Interviewer: How does a small protein hold on to a helical surface where greasy side chains lie among charged ones, many of them arginines? That is the problem posed by this ferritin-like domain-containing protein from Roseobacteraceae.

The target sequence is: MKQRAALCDALCHVLGNTCRMARTTKSYEWNVEGPGAEVARQCFREQARELDDIIDPIAKQVLSLGLRPVLDYSDGVVLINPPTAHDIPELSNMVSTLRRGHKQAALSVSAALDVARDADEMPAVGFLGAMITVHRLHRHRLSLLILENR

The starting 92-residue minibinder is: SREEVYELLFEFGEELTEFDLELDDDDDDDDDDDDDDDDDDELNLEGMELSATYLKLFIKFMKNPDDDEPILEELEEEIEFFEEFRERVKKR

Designer: The binder presents two helices and an acidic loop between them. Every structure and binding effect here, however believable, is computed rather than measured. Each design is compared with the baseline, the best one so far.

Interviewer: Take D27V. The binder's Asp27 sits in the loop without a lasting target contact. Does the mutation tend to improve or spoil binding?

Designer: Neither, by prediction. Valine finds no steady partner either, so the baseline stays.

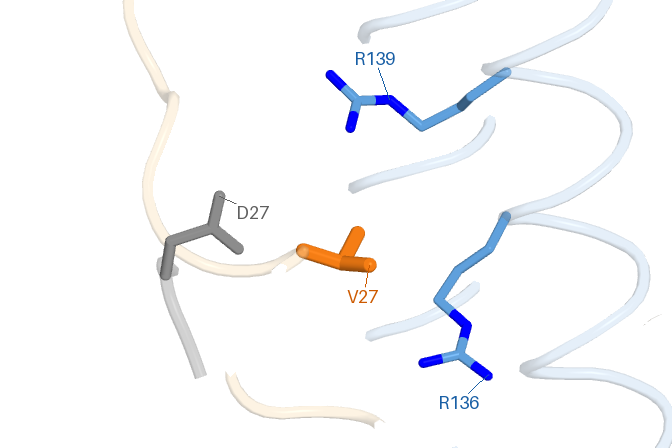
D27V near target Arg136 and Arg139, with the old binder laid onto the new pose, the old side chain gray, the new one orange and target residues blue. Each close-up shows one of several predicted models, with close polar atoms joined by dashes; the text follows the consensus of the predictions, so the two can differ.

Interviewer: Phe58, in the binder's second helix, rests against target Pro123 and Phe127. Could F58H boost binding?

Designer: Yes, the prediction is a boost, and this becomes the baseline. Histidine keeps the Phe127 contact but not the one with Pro123. A smaller, more polar ring may suit the spot, though the contacts alone don't explain the gain.

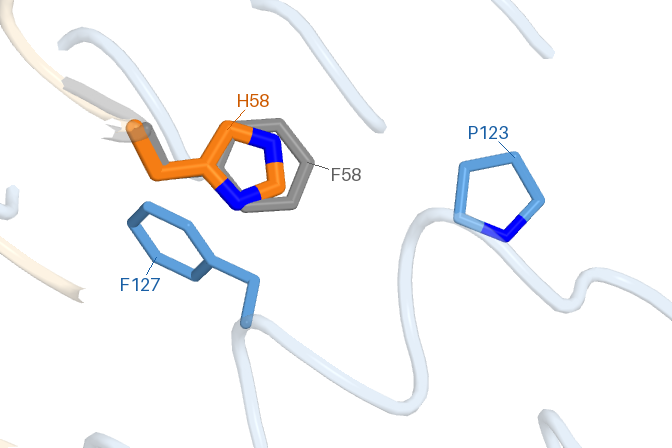
F58H with target Pro123 and Phe127.

Interviewer: Its neighbor Ile59 lies against target Ile54, Pro57 and Phe127. Is I59T stronger or weaker?

Designer: Weaker, as modelled, and no reliable binding arrangement emerges. Threonine is branched like isoleucine but shorter and polar, so it probably covers this hydrophobic patch poorly.

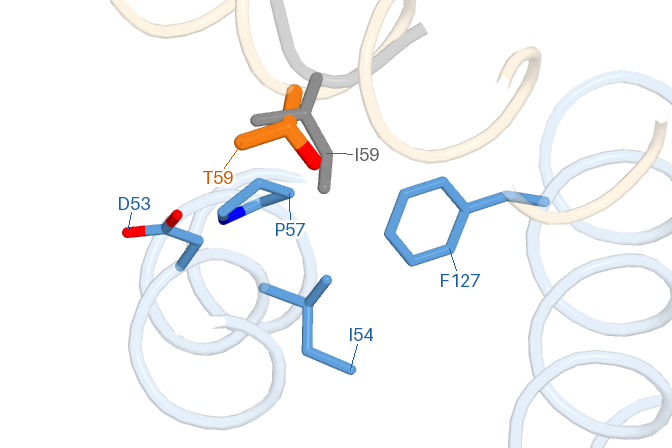
I59T with target Asp53, Ile54, Pro57 and Phe127.

Interviewer: In the binder's first helix, Leu21 just grazes target Arg117. Does L21K help or hurt?

Designer: It is predicted to hurt. Lysine puts a positive charge close to that arginine, and repulsion is the likely cost.

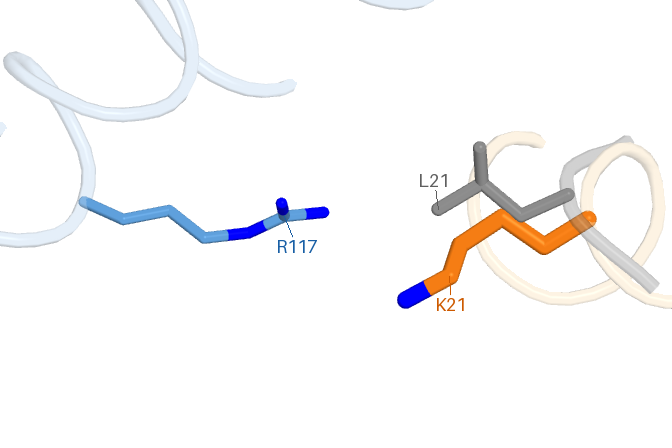
L21K with target Arg117.

Interviewer: The binder's Tyr54, in the second helix, covers target Gly126 and Ala130. Might Y54K raise affinity?

Designer: No, predicted affinity falls sharply, and the binder's placement becomes uncertain. Glycine and alanine leave a shallow surface that a ring can lie on, and a flexible, charged lysine is presumably a poor substitute.

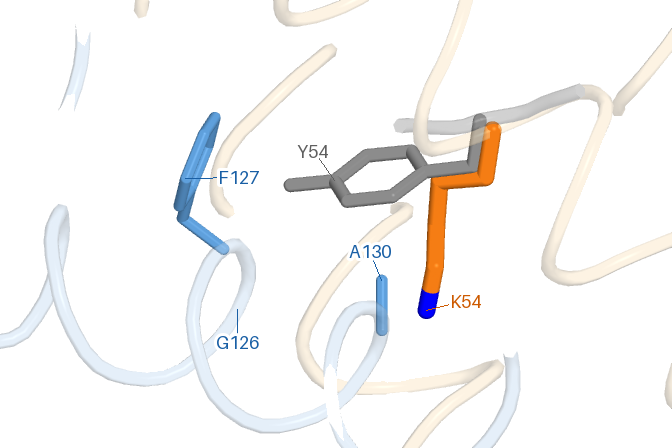
Y54K with target Gly126, Phe127 and Ala130, the variant laid onto the earlier design's pose.

Interviewer: Now L45V with Y54F. Leu45, also in the second helix, meets target His140, while Tyr54 covers Gly126 and Ala130. Stronger or weaker?

Designer: Weaker in the prediction, with no dependable pose. Phenylalanine keeps the ring but lacks the hydroxyl, and valine shortens the reach toward His140. Either could be responsible.

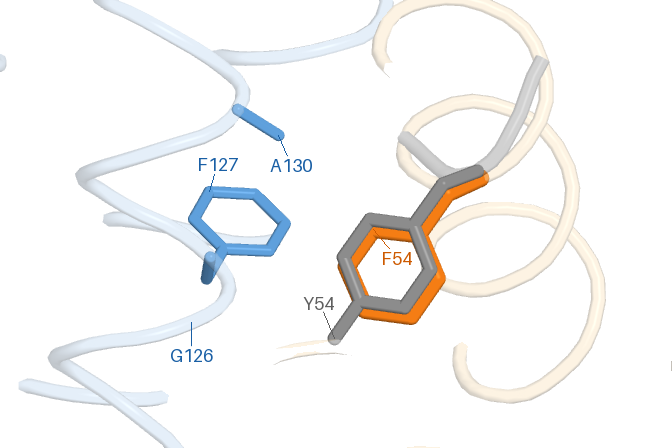
Y54F with target Gly126, Phe127 and Ala130.

Interviewer: The binder's loop residue Asp34 brushes target Arg99, Arg100 and Arg139, and Met62 in the second helix leans on target Pro57. What do D34N and M62F do together?

Designer: They badly spoil predicted binding, and the complex is too uncertain to read. Losing a negative charge near arginines could matter, as could replacing pliable methionine with a rigid ring.

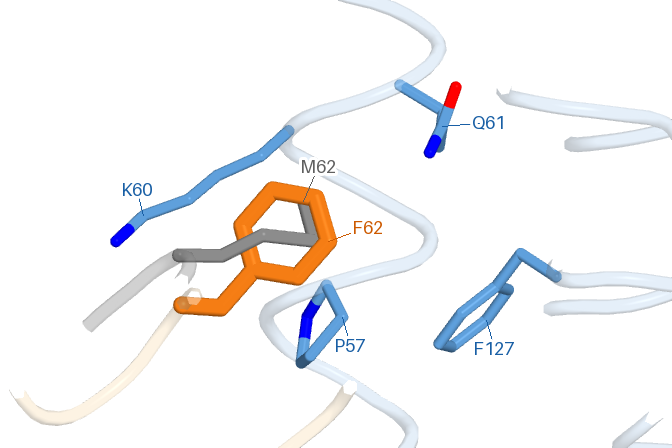
M62F with target Pro57, Lys60, Gln61 and Phe127.

Interviewer: Phe10, in the binder's first helix, sits against target Met122 and Pro123. Could F10T strengthen binding?

Designer: Yes, it likely does, according to the model, and it is carried forward. Threonine touches the same residues with much less bulk. Perhaps the helix settles more easily, but the contacts don't establish why.

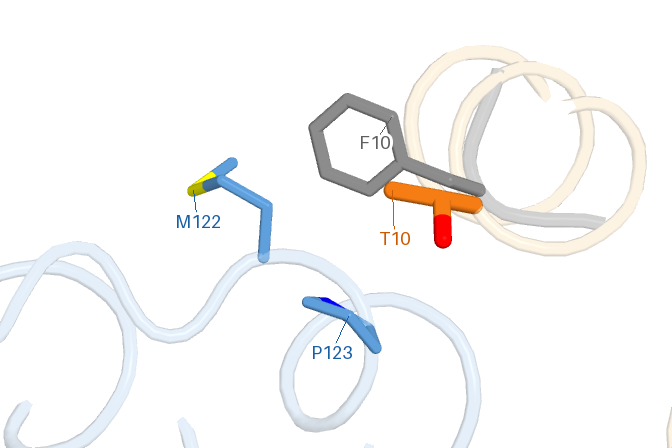
F10T with target Met122 and Pro123.

Interviewer: Asp24, in that helix too, lies against target Arg136 and forms a salt bridge with it. Which word fits D24F, stronger or weaker?

Designer: Stronger, by prediction, so it joins the baseline. The salt bridge goes, but the ring packs against both Arg136 and Thr133, and the binder's Met48 now reaches target His140. Arginine offers a flat charged group and a hydrocarbon stem, and covering these may be worth more than an exposed ion pair.

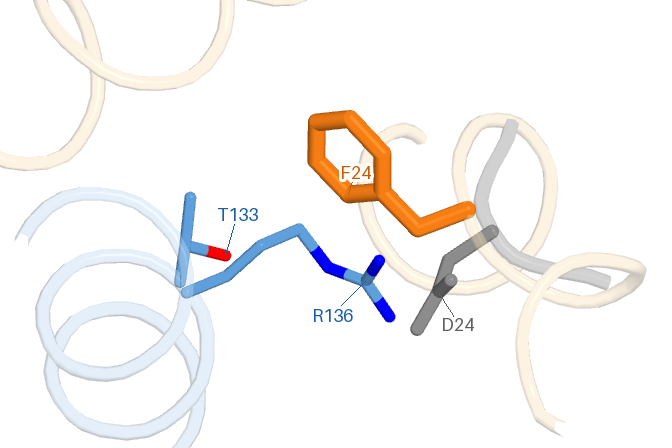
D24F with target Thr133 and Arg136.

Interviewer: That Phe24 touches Thr133 and Arg136, while Leu55 in the second helix nestles among target Ile54, Phe127, Ala130, Met131 and Val134. Does F24M with L55F improve or spoil things?

Designer: It spoils computed binding severely. Met24 holds only Arg136, while Phe55 keeps leucine's partners. Binder Met62 and Lys63 gain polar contacts with target Lys60 and Asp53, but binder Asp20 and Met48 lose their packing on Thr133 and His140, respectively. The larger residue at 55 may shift the helix, though losing the ring at 24 could also explain the drop.

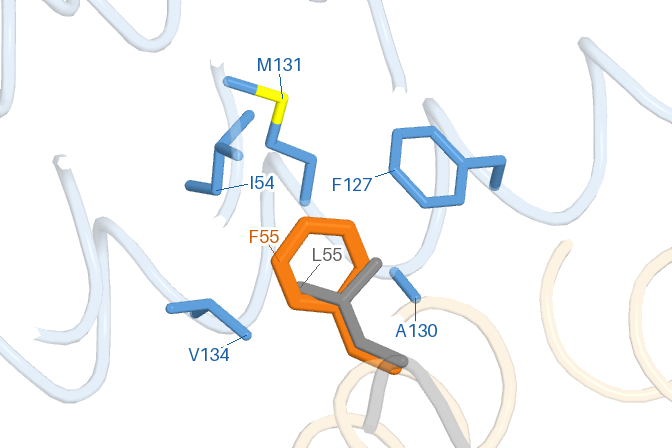
L55F with target Ile54, Phe127, Ala130, Met131 and Val134.

Interviewer: Could L21M with M48Y give a boost? Leu21 skims target Arg117, and Met48, in the second helix, spans target Thr133, Arg136, Leu137 and His140.

Designer: No, predicted binding stays about level, and the baseline stands. Both replacements keep the same partners, and binder Asp28 gains a salt bridge with Arg136. Position 48 seems to have room for a ring, at least in this pairing.

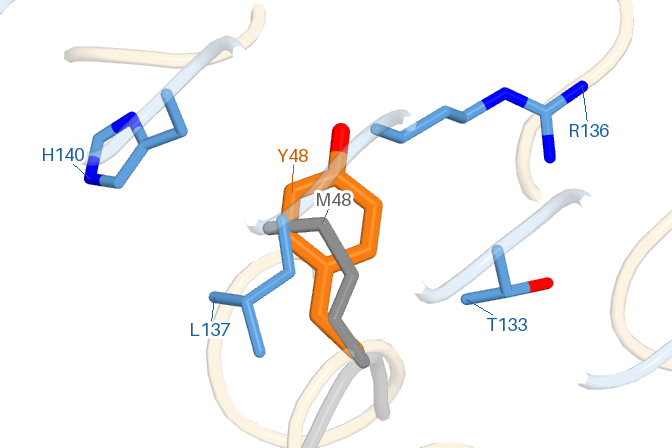
M48Y with target Thr133, Arg136, Leu137 and His140.

Interviewer: Thr53, in the binder's second helix, has no regular target partner. Is T53A stronger or weaker?

Designer: About equal in the model, so it isn't kept. Alanine also stays out of contact. Binder Lys56 pairs with target Glu50 and Met62 meets target Lys60, while Tyr54 slips off Gly126, shifts that may cancel out.

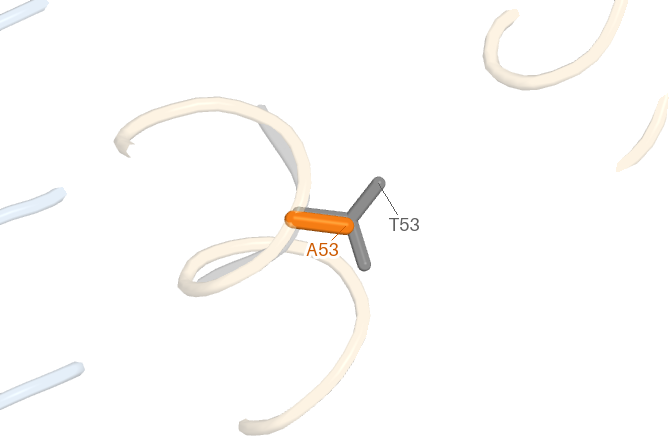
T53A, with no target residue close enough to be drawn.

Interviewer: What about D27Y with Y54L? Asp27 has no steady partner, and Tyr54 lies over target Gly126 and Ala130.

Designer: Predicted binding suffers greatly, with no convincing placement. Since position 27 tolerates valine, I suspect the loss of Tyr54, but a bulky tyrosine in the loop could do its own damage.

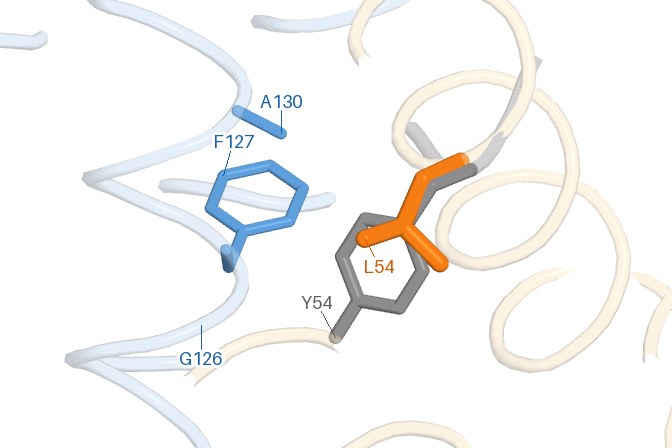
Y54L with target Gly126, Phe127 and Ala130.

Interviewer: Leu55 contacts target Ile54, Phe127, Ala130, Met131 and Val134. Could L55Q increase affinity?

Designer: No, affinity is expected to stay roughly level, and leucine remains. Of those partners, glutamine keeps only Ile54. Binder Ile59 also loses Phe127, while Asp35 gains a salt bridge with target Arg99. The contacts don't readily explain why so much lost packing costs so little.

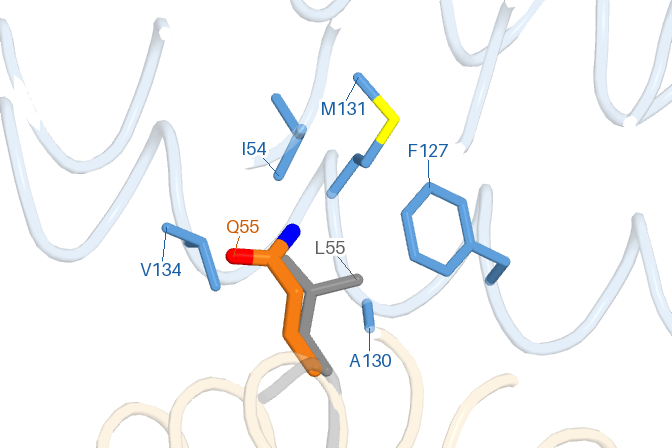
L55Q with target Ile54, Phe127, Ala130, Met131 and Val134.

Interviewer: Glu49, in the binder's second helix, forms a salt bridge with target Arg141, and Tyr54 covers Gly126 and Ala130. Is E49Q with Y54H stronger or weaker?

Designer: Far weaker, as computed, and the pose is unresolved. Glutamine removes the charge for that bridge, and histidine offers a smaller ring. Every design replacing Tyr54 fares worse, though only Y54K isolates the position.

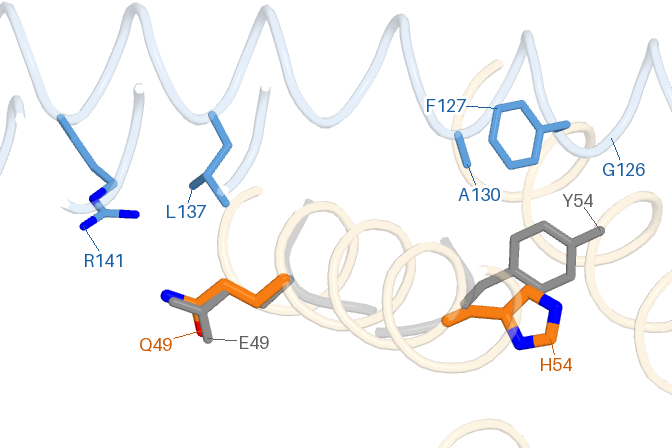
Y54H and E49Q with target Gly126, Phe127, Ala130, Leu137 and Arg141.

Interviewer: In this baseline, Leu45 only brushes target Leu137 and His140, while Leu55 sits in the hydrophobic patch around Phe127 and Val134. Do L45F and L55S help or harm?

Designer: They do great harm to predicted binding, leaving no trustworthy pose. Glutamine is tolerated at 55, so polarity alone is an unlikely cause. Serine may be too short, or phenylalanine at 45 too bulky.

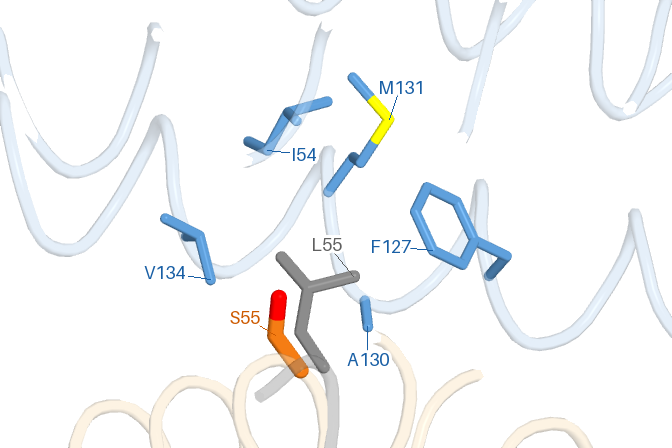
L55S with target Ile54, Phe127, Ala130, Met131 and Val134, the variant laid onto the earlier design's pose.

Interviewer: Ile59 currently rests on target Pro57 and Phe127. Could I59F boost binding?

Designer: No, the model predicts a steep reduction and cannot place the binder with confidence. With threonine also unfavorable, this spot seems to need a particular size and shape as well as hydrophobicity.

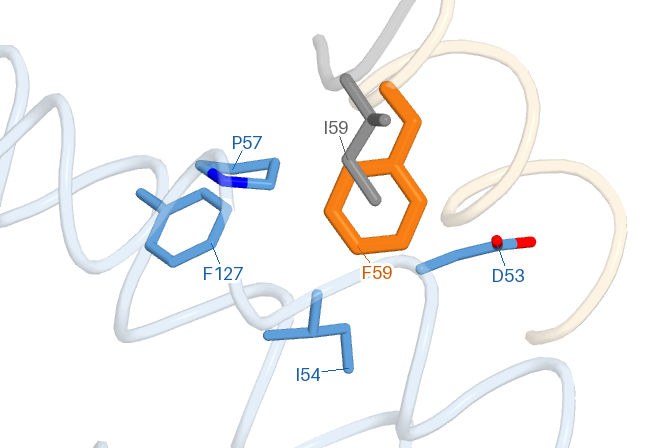
I59F with target Asp53, Ile54, Pro57 and Phe127.

Interviewer: The binder's Asp25, in the loop, has no stable target contact, and Gly47, in the second helix, barely reaches target Thr133. Is D25A with G47A stronger or weaker?

Designer: Stronger, by prediction, and both are kept. Ala25 stays out of contact and Ala47 still only grazes Thr133, so their contacts don't explain it. Alanine favors helices more than glycine does and may steady this one, but neither mutation can take the credit alone.

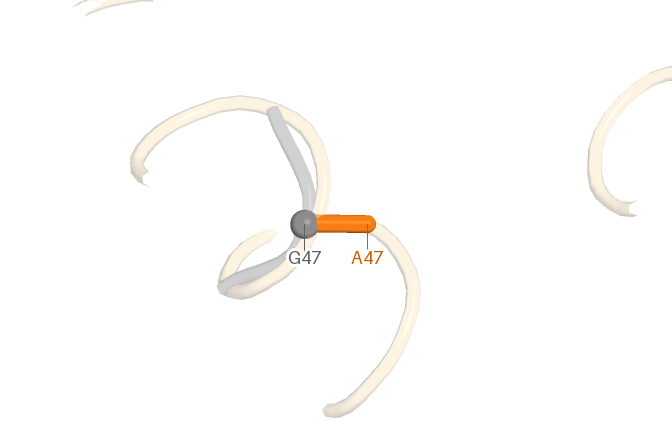
G47A, with no target residue close enough to be drawn.

Interviewer: Which design comes out best overall?

Designer: That one, carrying F10T, D24F, D25A, G47A and F58H. It is predicted to bind far better than the start, with a confidently modelled interface.

Its sequence is: SREEVYELLTEFGEELTEFDLELFADDDDDDDDDDDDDDDDELNLEAMELSATYLKLHIKFMKNPDDDEPILEELEEEIEFFEEFRERVKKR

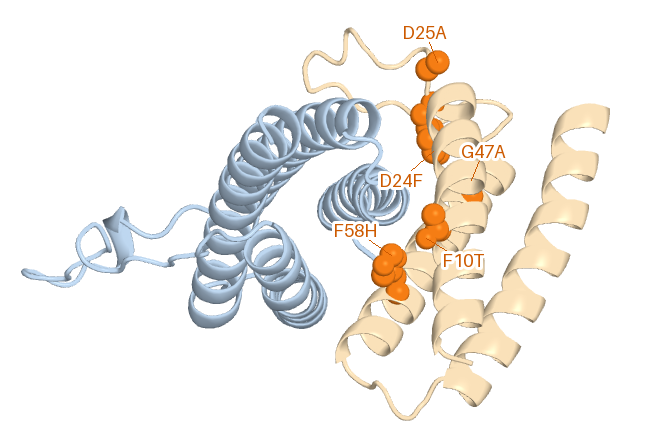
The whole final complex, with the target pale blue, the binder pale orange and side chains that differ from the start as orange spheres.

Interviewer: So what does this target want from a binder?

Designer: The predictions favor a second helix with tyrosine at 54 over target Gly126 and Ala130, histidine at 58 against Phe127, and isoleucine at 59 by Pro57 and Phe127. Leucine at 55 fills the adjoining hydrophobic patch, although glutamine does about as well. Binder Met48 covers target Thr133, Arg136 and Leu137, Met62 rests on Pro57, and Glu49 pairs with Arg141.

In the first helix, they favor a compact threonine at 10 against target Met122 and Pro123, and an aromatic ring at 24 against Arg136. Binder Asp20 hydrogen-bonds to Thr133, and in the final model Asp27 supplies a salt bridge to Arg136 from the loop. Alanines at 25 and 47 are favored as a pair.

The predictions argue against a positive charge near target Arg117, replacing binder Tyr54, and putting either a small polar residue or a bulky ring at 59. Fit appears to matter more than simply adding hydrophobic bulk.